# Mutations at an antibody interface with a Roadblock/LC7 protein

The starting design is an antibody Fv directed at a Roadblock/LC7 domain-containing protein from Rhodobacterales.

Target sequence: MKIQDHLDQLRKSSFGCNLAAFGDISSGLILRSSSDRPCPRELLDSLCEDAIRCFALADRHSRPEGTESDVYGASVISFTARRSHVFARNDTETDDVVCAIIEQAQAIDPVLRAARETAEKISEDST

Starting design: VH: QVQLQESGGGLVQPRGSLKLSCAASGFNFRIKSMNWVRQAPGKGLEWVARISNIFLDSATYYADSVRDRFTISRDDSQSMLYLQMNNLKTEDTGIYYCVRQGLYYTFDYWGQGTTLTVSS VL: DIQLTQSPSSLAVSAGEKVTMNCKSSQNLFKPGILLNSLAWYRQKPGQSPKLLIYWADIRRSGVPDRFTGSGSGTDFTLTISSVQAEDLAVYYCKQGYSQPTFGGGTKLEIK

Modelled complex:
Amino acid sequence: MKIQDHLDQLRKSSFGCNLAAFGDISSGLILRSSSDRPCPRELLDSLCEDAIRCFALADRHSRPEGTESDVYGASVISFTARRSHVFARNDTETDDVVCAIIEQAQAIDPVLRAARETAEKISEDST
Amino acid sequence: QVQLQESGGGLVQPRGSLKLSCAASGFNFRIKSMNWVRQAPGKGLEWVARISNIFLDSATYYADSVRDRFTISRDDSQSMLYLQMNNLKTEDTGIYYCVRQGLYYTFDYWGQGTTLTVSS
Amino acid sequence: DIQLTQSPSSLAVSAGEKVTMNCKSSQNLFKPGILLNSLAWYRQKPGQSPKLLIYWADIRRSGVPDRFTGSGSGTDFTLTISSVQAEDLAVYYCKQGYSQPTFGGGTKLEIK
């Protein structure tokens, strides 16, 4: 599957999700996005910057061995109007991030799991 | 896991040419920016060139010291990085490392290096 | 071009001692958009290629021992080894990623 197909699947299968994106933390850029509306470049740049700050904060506070903190501890909720931003990466040493924007205050766990699975699939796509 | 293996180093006369290769494995090569870094004998590290991932159009960047003489390239289907070096100078002598770009322009994985000697 | 000046150029200490080495940048390495400093530290053991230790000035890479601590902001950065061990014999380089990458000249650490 192409990266775009993975993002489309994440967005359409996640209740209340209006944006799914794949970013490269090493360059600070969103490389691909799936959205139900036009998405300005400034929004995508801000999203990648937020992911970088979130992961740097998590990395600073240590990552206890074998904990499930990656499921919840590597995510940041940022509110603009009525939205949550979910950031997922496969592990702390990757520079790939999957982002999702959720329109309402929804249970984050299903979207976080889906975003982590999407990040895993993209990371494993070596064919 | 992540492996980078350089090859193609050797002894070359001034104004000669040489092409270095780097075989990459253990990661999705086409989505990573790659670099060459060199180290002259008894001296520090010097960044030489970068080639961006496929989504950034594989854009290339060069240190001033090698601009117009060196060409970085990649073959994503074979997970190979290259450095074509032309018009070589004695100052180009050193160990050349294949380097993967990580978090915000860090160099997270390095090969073992291949040695270039430019001498008459 | 951003110049990085490392000091001291070399030092020798006994195992168990604390070591501090410095990196000074000719320009501010703080990126306001991400609120992070684009400064990294690398260790090169004899006969080996460099390895990344610290990124964003103060974040340890996974697997790097707690005795290594990065600190500083803006133009002044420090790498501290709280209790030096024999395997810490190496040259330590700082590197900026704010613009086209440049390295400091290195600090050679010897263990008596």
């Amino acid at each position: 599957m192409k990266i775009q197909d993975h993002l489309d699947q994440l967005r359409k299968s996640s209740f209340g999700c209006n944006l799914a994106a794949f970013g490269d933390i090493s360059s600070g850029l969103i490389l691909r996005s799936s959205s139900d509306r036009p998405c300005p470049r400034e929004l995508l740049d801000s999203l990648c910057e937020d992911a970088i700050r979130c992961f740097a904060l998590a990395d600073r506070h240590s990552r206890p061995e074998g904990t499930e903190s990656d499921v919840y501890g590597a995510s940041v909720i940022s509110f603009t109007a009525r939205r949550s931003h979910v950031f997922a990466r496969n592990d702390t040493e990757t520079d790939d991030v999957v982002c999702a924007i959720i329109e309402q205050a929804q249970a984050i766990d299903p979207v976080l799991r889906a975003a982590r699975e999407t990040a895993e699939k993209i990371s494993e796509d070596s064919t | 896991q992540v492996q980078l293996q350089e090859s193609g180093g050797g002894l070359v006369q001034p104004r000669g040419s040489l092409k270095l290769s780097c075989a990459a494995s253990g990661f999705n090569f086409r989505i990573k920016s790659m670099n060459w870094v060199r180290q002259a004998p008894g001296k520090g590290l010097e960044w030489v060139a970068r080639i961006s991932n496929i989504f950034l159009d594989s854009a290339t960047y060069y240190a001033d010291s090698v601009r117009d003489r060196f060409t970085i390239s990649r073959d994503d289907s074979q997970s190979m990085l290259y450095l074509q070096m032309n018009n070589l100078k004695t100052e180009d002598t050193g160990i050349y490392y294949c380097v993967r770009q990580g978090l915000y322009y860090t160099f997270d994985y390095w090969g073992q290096g291949t040695t270039l000697t430019v001498s008459s | 071009d951003i110049q990085l000046t490392q000091s001291p150029s070399s030092l020798a200490v006994s195992a168990g001692e604390k070591v501090t080495m410095n990196c000074k940048s000719s320009q501010n390495l703080f990126k306001p958009g991400i609120l992070l400093n684009s400064l990294a530290w690398y260790r090169q053991k004899p006969g080996q290629s460099p390895k990344l230790l610290i990124y964003w000035a103060d974040i340890r890479r996974s697997g790097v021992p707690d005795r290594f601590t990065g600190s500083g902001s803006g133009t002044d950065f420090t790498l501290t080894i709280s209790s030096v061990q024999a395997e810490d014999l190496a040259v330590y380089y700082c590197k900026q990623g704010y613009s086209q990458p440049t390295f400091g000249g290195g600090t050679k650490l010897e263990i008596k």

Residues are numbered sequentially along each chain, without an antibody numbering scheme. The light chain lies along the target helix bearing Glu49, Ile52, Arg53, Ala56, Asp59 and Arg60. In the heavy chain, CDR-H3 meets the target loop around Ser26, CDR-H2 covers a hydrophobic patch around target Leu31, and Lys32 forms salt bridges with target Asp95 and Asp96. All structures and effects described here are model predictions, untested by experiment.

## 1. Heavy L56Y, light L36M

With heavy L56Y and light L36M, predicted binding is weaker than at the start. Heavy Leu56 rests on target Leu29 and Leu31, and light Leu36 on target Ala56. The bulkier tyrosine or longer methionine may fit less well, but the mutant has no reliable pose to show this.

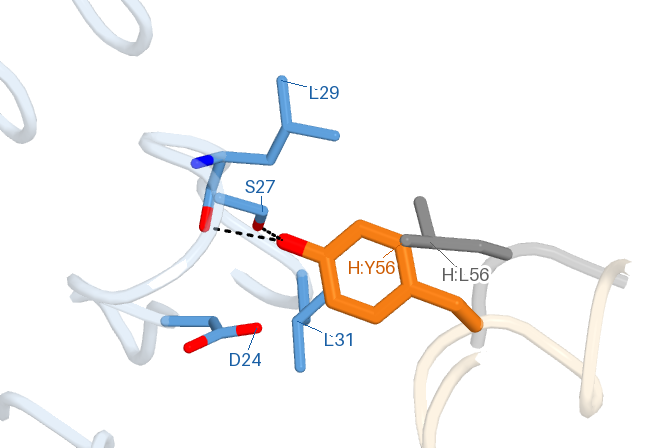
Heavy L56Y near target Leu29 and Leu31, with the old side chain gray, the new one orange and target residues blue. Dashes in these pictures mark polar contacts in a single prediction; the discussion ignores those that don't recur across predictions.

## 2. Heavy Y104F, light I59V

Predicted affinity falls with heavy Y104F and light I59V. Heavy Tyr104 contacts target Ile52 and makes a backbone hydrogen bond with target Ser26, which phenylalanine could keep. Light Ile59 covers target Ala56, Asp59 and Arg60, and valine may cover less. The mutant's placement is uncertain.

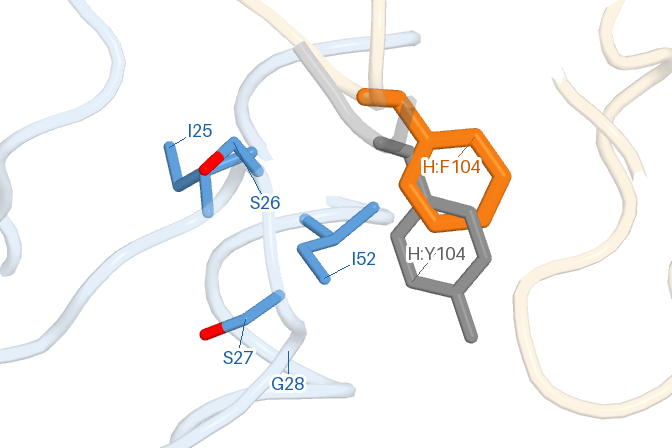
Heavy Y104F beside target Ser26 and Ile52.

## 3. Heavy Y105E, light D58Y

Heavy Y105E with light D58Y is predicted to weaken binding. Heavy Tyr105 bonds to target Ser26 through its backbone, while light Asp58 pairs with target Arg60. No dependable pose emerges, but tyrosine cannot form that salt bridge, a plausible cost.

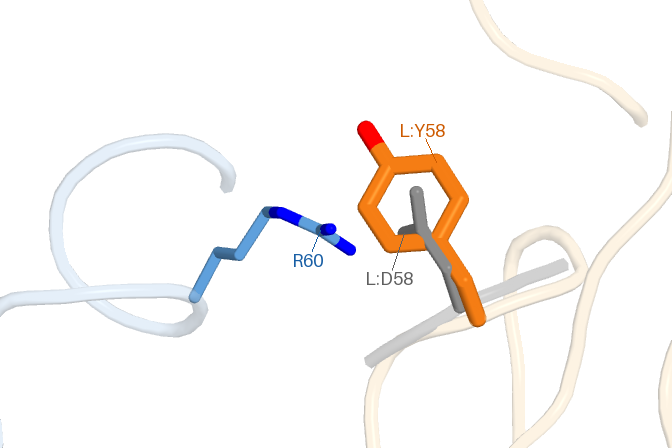
Light D58Y beside target Arg60.

## 4. Light L36A, light S62L

The mutant carrying light L36A and S62L is inferior by the score. Alanine would have less reach toward target Ala56 than light Leu36, and leucine puts a nonpolar group where light Ser62 grazes target Glu93. Either could matter, and the pose is unresolved.

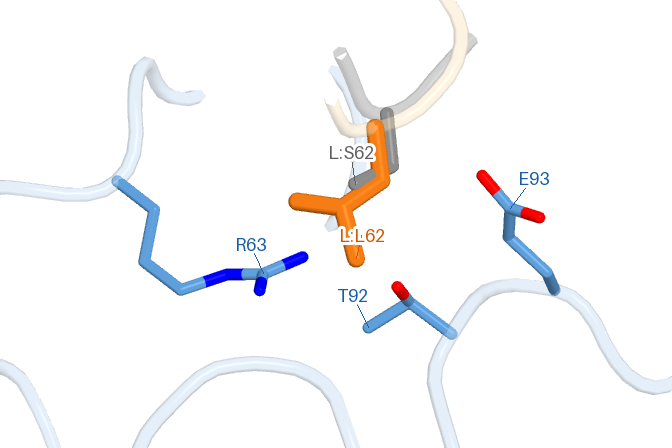
Light S62L near target Arg63, Thr92 and Glu93.

## 5. Heavy L103G

Predicted affinity rises with heavy L103G, which becomes the running best. The leucine lies against target Ile25 and Asp95, whereas glycine only brushes them and Ser26. Heavy Tyr104 gains contact with target Ile25, and heavy Tyr105 loses its backbone-to-backbone bond with target Ser26. Removing the side chain may let CDR-H3 settle more comfortably.

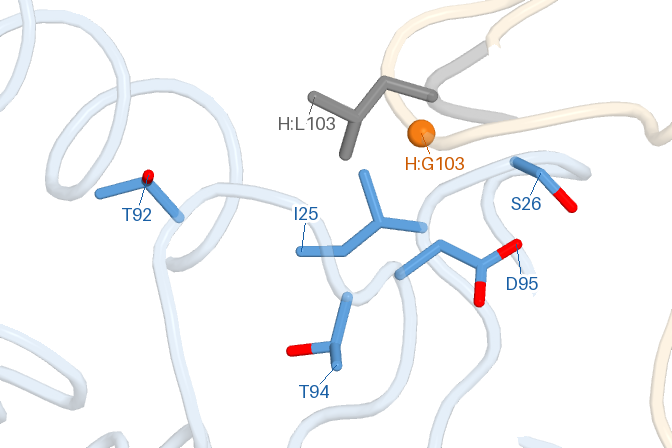
Heavy L103G near target Ile25, Ser26 and Asp95.

## 6. Heavy F55L, heavy L56Y, light D58W

Heavy F55L and L56Y with light D58W make predicted binding much weaker. In the running best, heavy Phe55 contacts target Ile3, Leu31 and Arg32, heavy Leu56 shares Leu31, and light Asp58 pairs with target Arg60. Reshaping the hydrophobic pair while removing a salt bridge may disturb both chains' footholds, though the pose is too uncertain to tell.

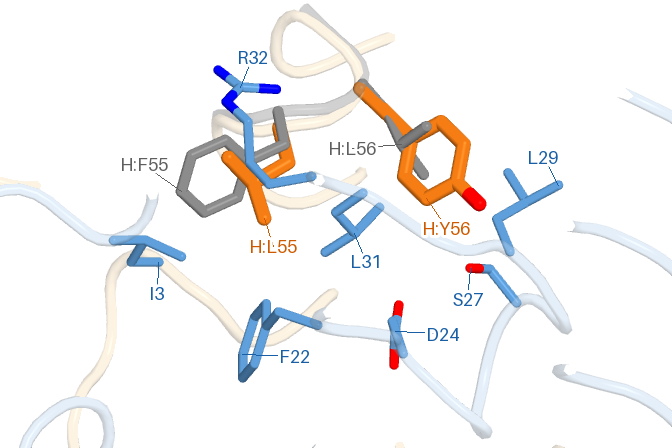
Heavy F55L and L56Y laid onto the earlier design's pose, near target Ile3, Leu31 and Arg32.

## 7. Heavy R30F, heavy Y105K, light I34R

With heavy R30F, heavy Y105K and light I34R, predicted affinity falls sharply. Heavy Arg30 hydrogen-bonds to the backbone of target Thr127, heavy Tyr105 lies on target Ser26 and Ser27, and light Ile34 meets target Glu49 and Ile52. The mutant cannot be placed reliably, but it removes a side-chain hydrogen-bond donor and puts charges at two packing positions.

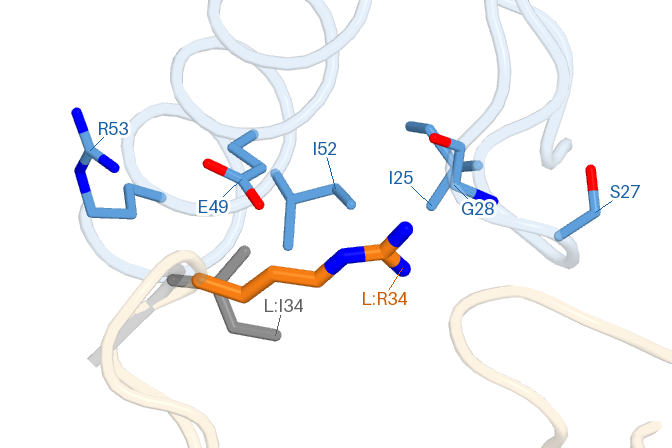
Light I34R laid onto the earlier design's pose, near target Glu49, Ile52 and Arg53.

## 8. Light W56R

Light W56R alone is predicted to weaken binding greatly. The tryptophan lies against target Ile52. Although no trustworthy pose results, a flexible cation probably substitutes poorly for a broad ring on this hydrophobic spot, especially on a helix already carrying Arg53 and Arg60.

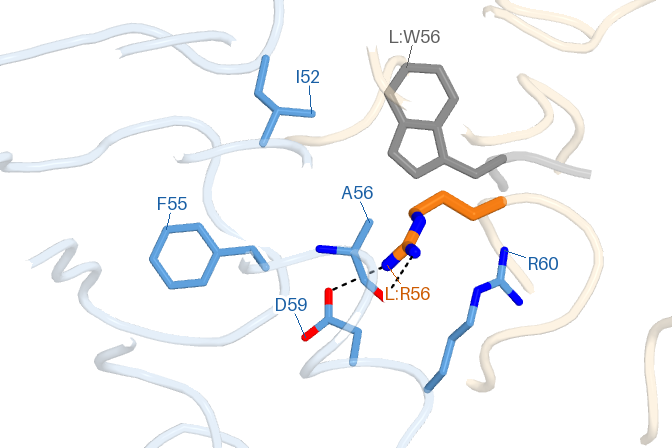
Light W56R near target Ile52, Ala56 and Arg60.

## 9. Heavy G103P, light I59L, light R60K

Combining heavy G103P with light I59L and R60K gives weaker predicted binding. Proline would restrict the backbone where heavy Gly103 skims target Ile25, Ser26 and Asp95, and leucine alters the shape that light Ile59 presents to the helix. Light Arg60 has no consistent contact to lose. Without a firm pose, the cause remains open.

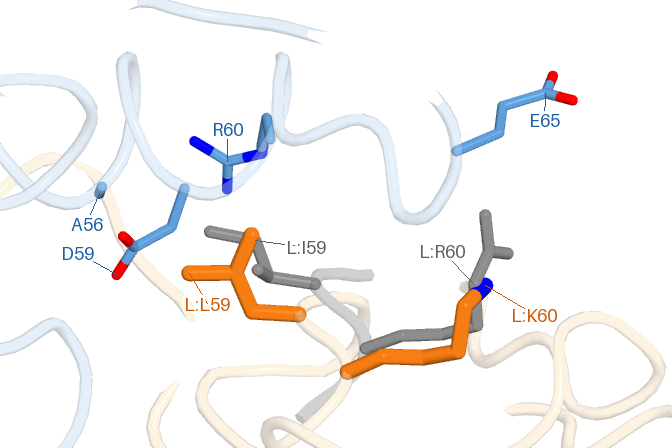
Light I59L and R60K near target Ala56, Asp59 and Arg60.

## 10. Light I34G, light R61Y, light S62T

Light I34G, R61Y and S62T together are inferior by the score. Glycine removes the side chain touching target Glu49 and Ile52, and tyrosine cannot keep light Arg61's salt bridge to target Glu93. Light Ser62 makes only glancing contacts. The first two changes look costlier, but the mutant's position is undetermined.

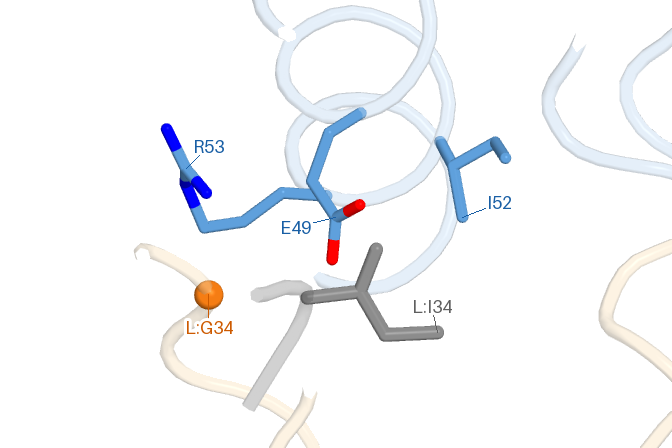
Light I34G near target Glu49, Ile52 and Arg53.

## 11. Heavy R100G, light G33L, light D58W

Predicted affinity falls steeply with heavy R100G, light G33L and light D58W. Heavy Arg100 just reaches target Glu93, and light Gly33 bonds through its backbone to target Arg53, an arrangement leucine might strain. The pose is unreliable. Every mutant replacing light Asp58 has fared worse, suggesting that its salt bridge matters, though none changes it alone.

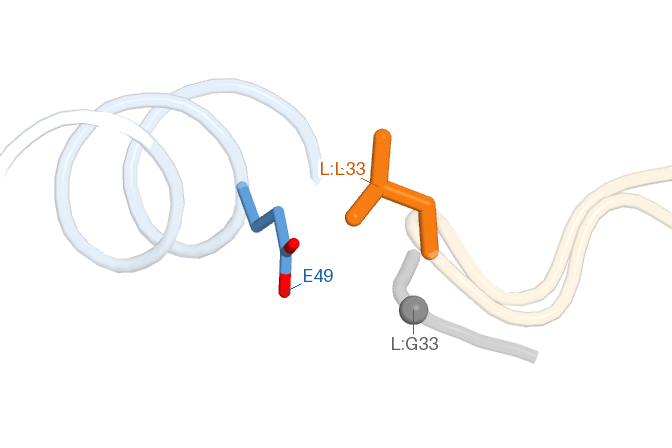
Light G33L near target Glu49.

## 12. Heavy G102S

Heavy G102S is predicted to strengthen binding and is carried forward. Glycine grazes target Ser26 and Asp95, and serine only Asp95, so the benefit is probably indirect. Heavy Lys32 gains a hydrogen bond to the backbone of target Glu93, and heavy Phe55 gains contact with target Asp96 and Ser126. Meanwhile, heavy Tyr109 and light Arg61 release target Glu93, and heavy Tyr104 leaves target Ile25.

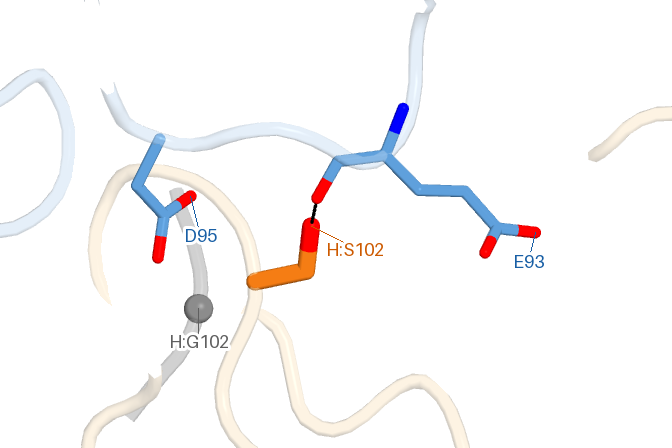
Heavy G102S near target Glu93 and Asp95.

## 13. Heavy I31L, light R61Y

Predicted binding is stronger with heavy I31L and light R61Y, and both join the running best. Heavy Leu31 adds target Ser126 to isoleucine's faint contacts with Asp95, Asp96 and Ser123. Light Arg61 now has no stable partner, and its replacement brushes target Arg63. Heavy Arg30 gains a bond to the backbone of target Ser123, and light Trp56 reaches target Ala56. R61Y, also present in mutant 10, may cost less now that the salt bridge is already gone.

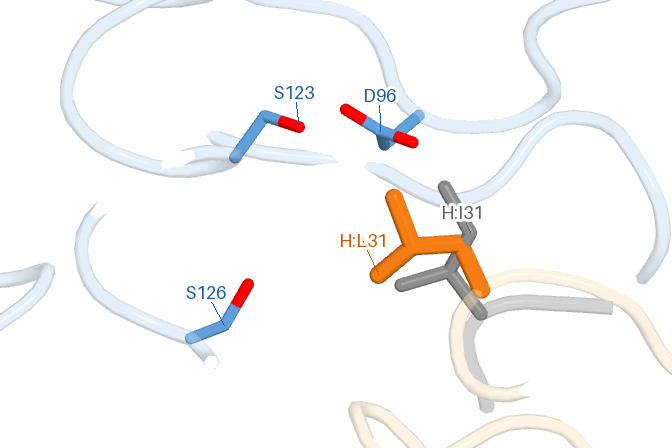
Heavy I31L near target Asp96, Ser123 and Ser126.

## 14. Heavy F55P, light Y55F

Heavy F55P with light Y55F makes predicted binding far weaker. Heavy Phe55 spans target Ile3, Phe22, Asp96, Ile122 and Ser126, a surface proline could hardly cover. Light Tyr55, a framework residue, hydrogen-bonds to target Asp59 and Arg63, and phenylalanine lacks its hydroxyl. Both losses are plausible causes, with no clear pose to separate them.

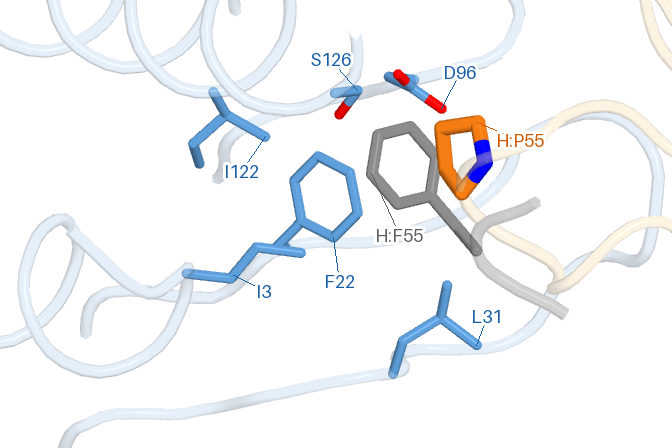
Heavy F55P near target Ile3, Phe22, Ile122 and Ser126.

## 15. Heavy N53R, heavy Q101W, heavy Y104R

Predicted affinity rises with heavy N53R, Q101W and Y104R, and all three are kept. Heavy Arg53 replaces asparagine's hydrogen bond to target Asp24 with salt bridges to Asp24 and Asp96 and a bond to the Asp95 backbone. Heavy Arg104 gives up tyrosine's contacts with target Ser27 and Ile52 to pair with Asp59 and Glu93 and bond to the Thr92 backbone, despite nearby target Arg89. Heavy Trp101, like glutamine, only skims target Ser26 and Asp95. Charge complementarity is the likeliest explanation, although no mutation is isolated.

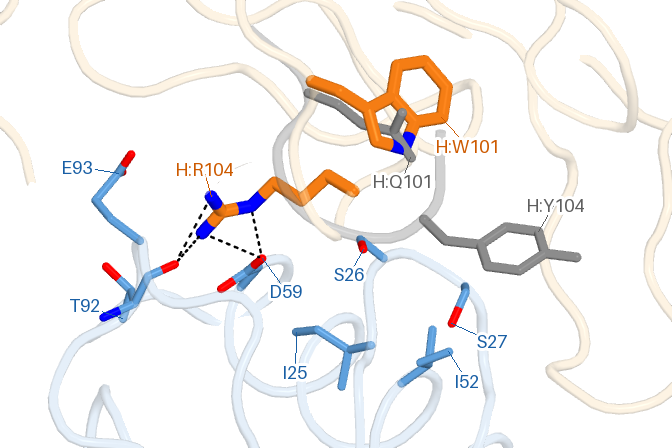
Heavy Y104R and Q101W near target Ser26, Ile52, Asp59 and Glu93.

## What the predictions favor for this target

Mutant 15 is the overall best, with a confidently modelled interface and much stronger predicted binding than the start. It carries heavy I31L, N53R, Q101W, G102S, L103G and Y104R, and light R61Y.

Final design: VH: QVQLQESGGGLVQPRGSLKLSCAASGFNFRLKSMNWVRQAPGKGLEWVARISRIFLDSATYYADSVRDRFTISRDDSQSMLYLQMNNLKTEDTGIYYCVRWSGRYTFDYWGQGTTLTVSS VL: DIQLTQSPSSLAVSAGEKVTMNCKSSQNLFKPGILLNSLAWYRQKPGQSPKLLIYWADIRYSGVPDRFTGSGSGTDFTLTISSVQAEDLAVYYCKQGYSQPTFGGGTKLEIK

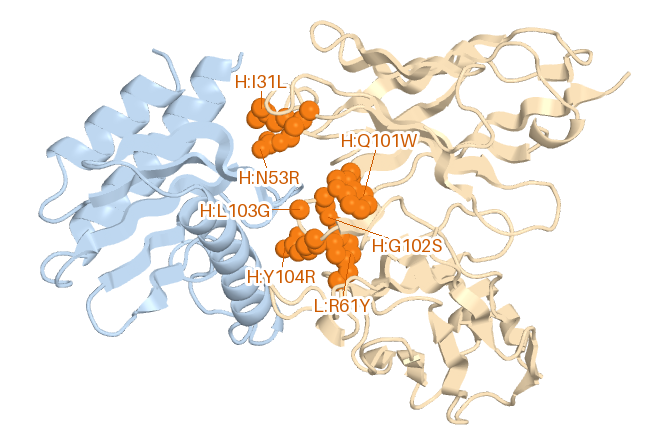
The final complex, with the target pale blue, the binder pale orange and side chains differing from the start as orange spheres.

The predictions favor positive side chains at heavy 32, 53, 100 and 104, facing target Asp24, Asp59, Glu93, Asp95 and Asp96. Heavy Arg30 supplies hydrogen bonds near the target's C-terminus, while heavy Phe55 and Leu56 cover the patch formed by target Ile3, Phe22 and Leu31. Glycine is preferred to leucine at heavy 103, and serine to glycine at heavy 102.

The target helix suits hydrophobic side chains at light 34, 35, 36, 56 and 59, with light Tyr55 bonding to target Asp59 and light Asp58 pairing with target Arg60. The clearest change to avoid is arginine in place of light Trp56. Replacing light Asp58 with an aromatic residue, shrinking heavy Phe55 and trimming the light chain's hydrophobic contacts also look unfavorable, although that evidence comes only from combined mutations.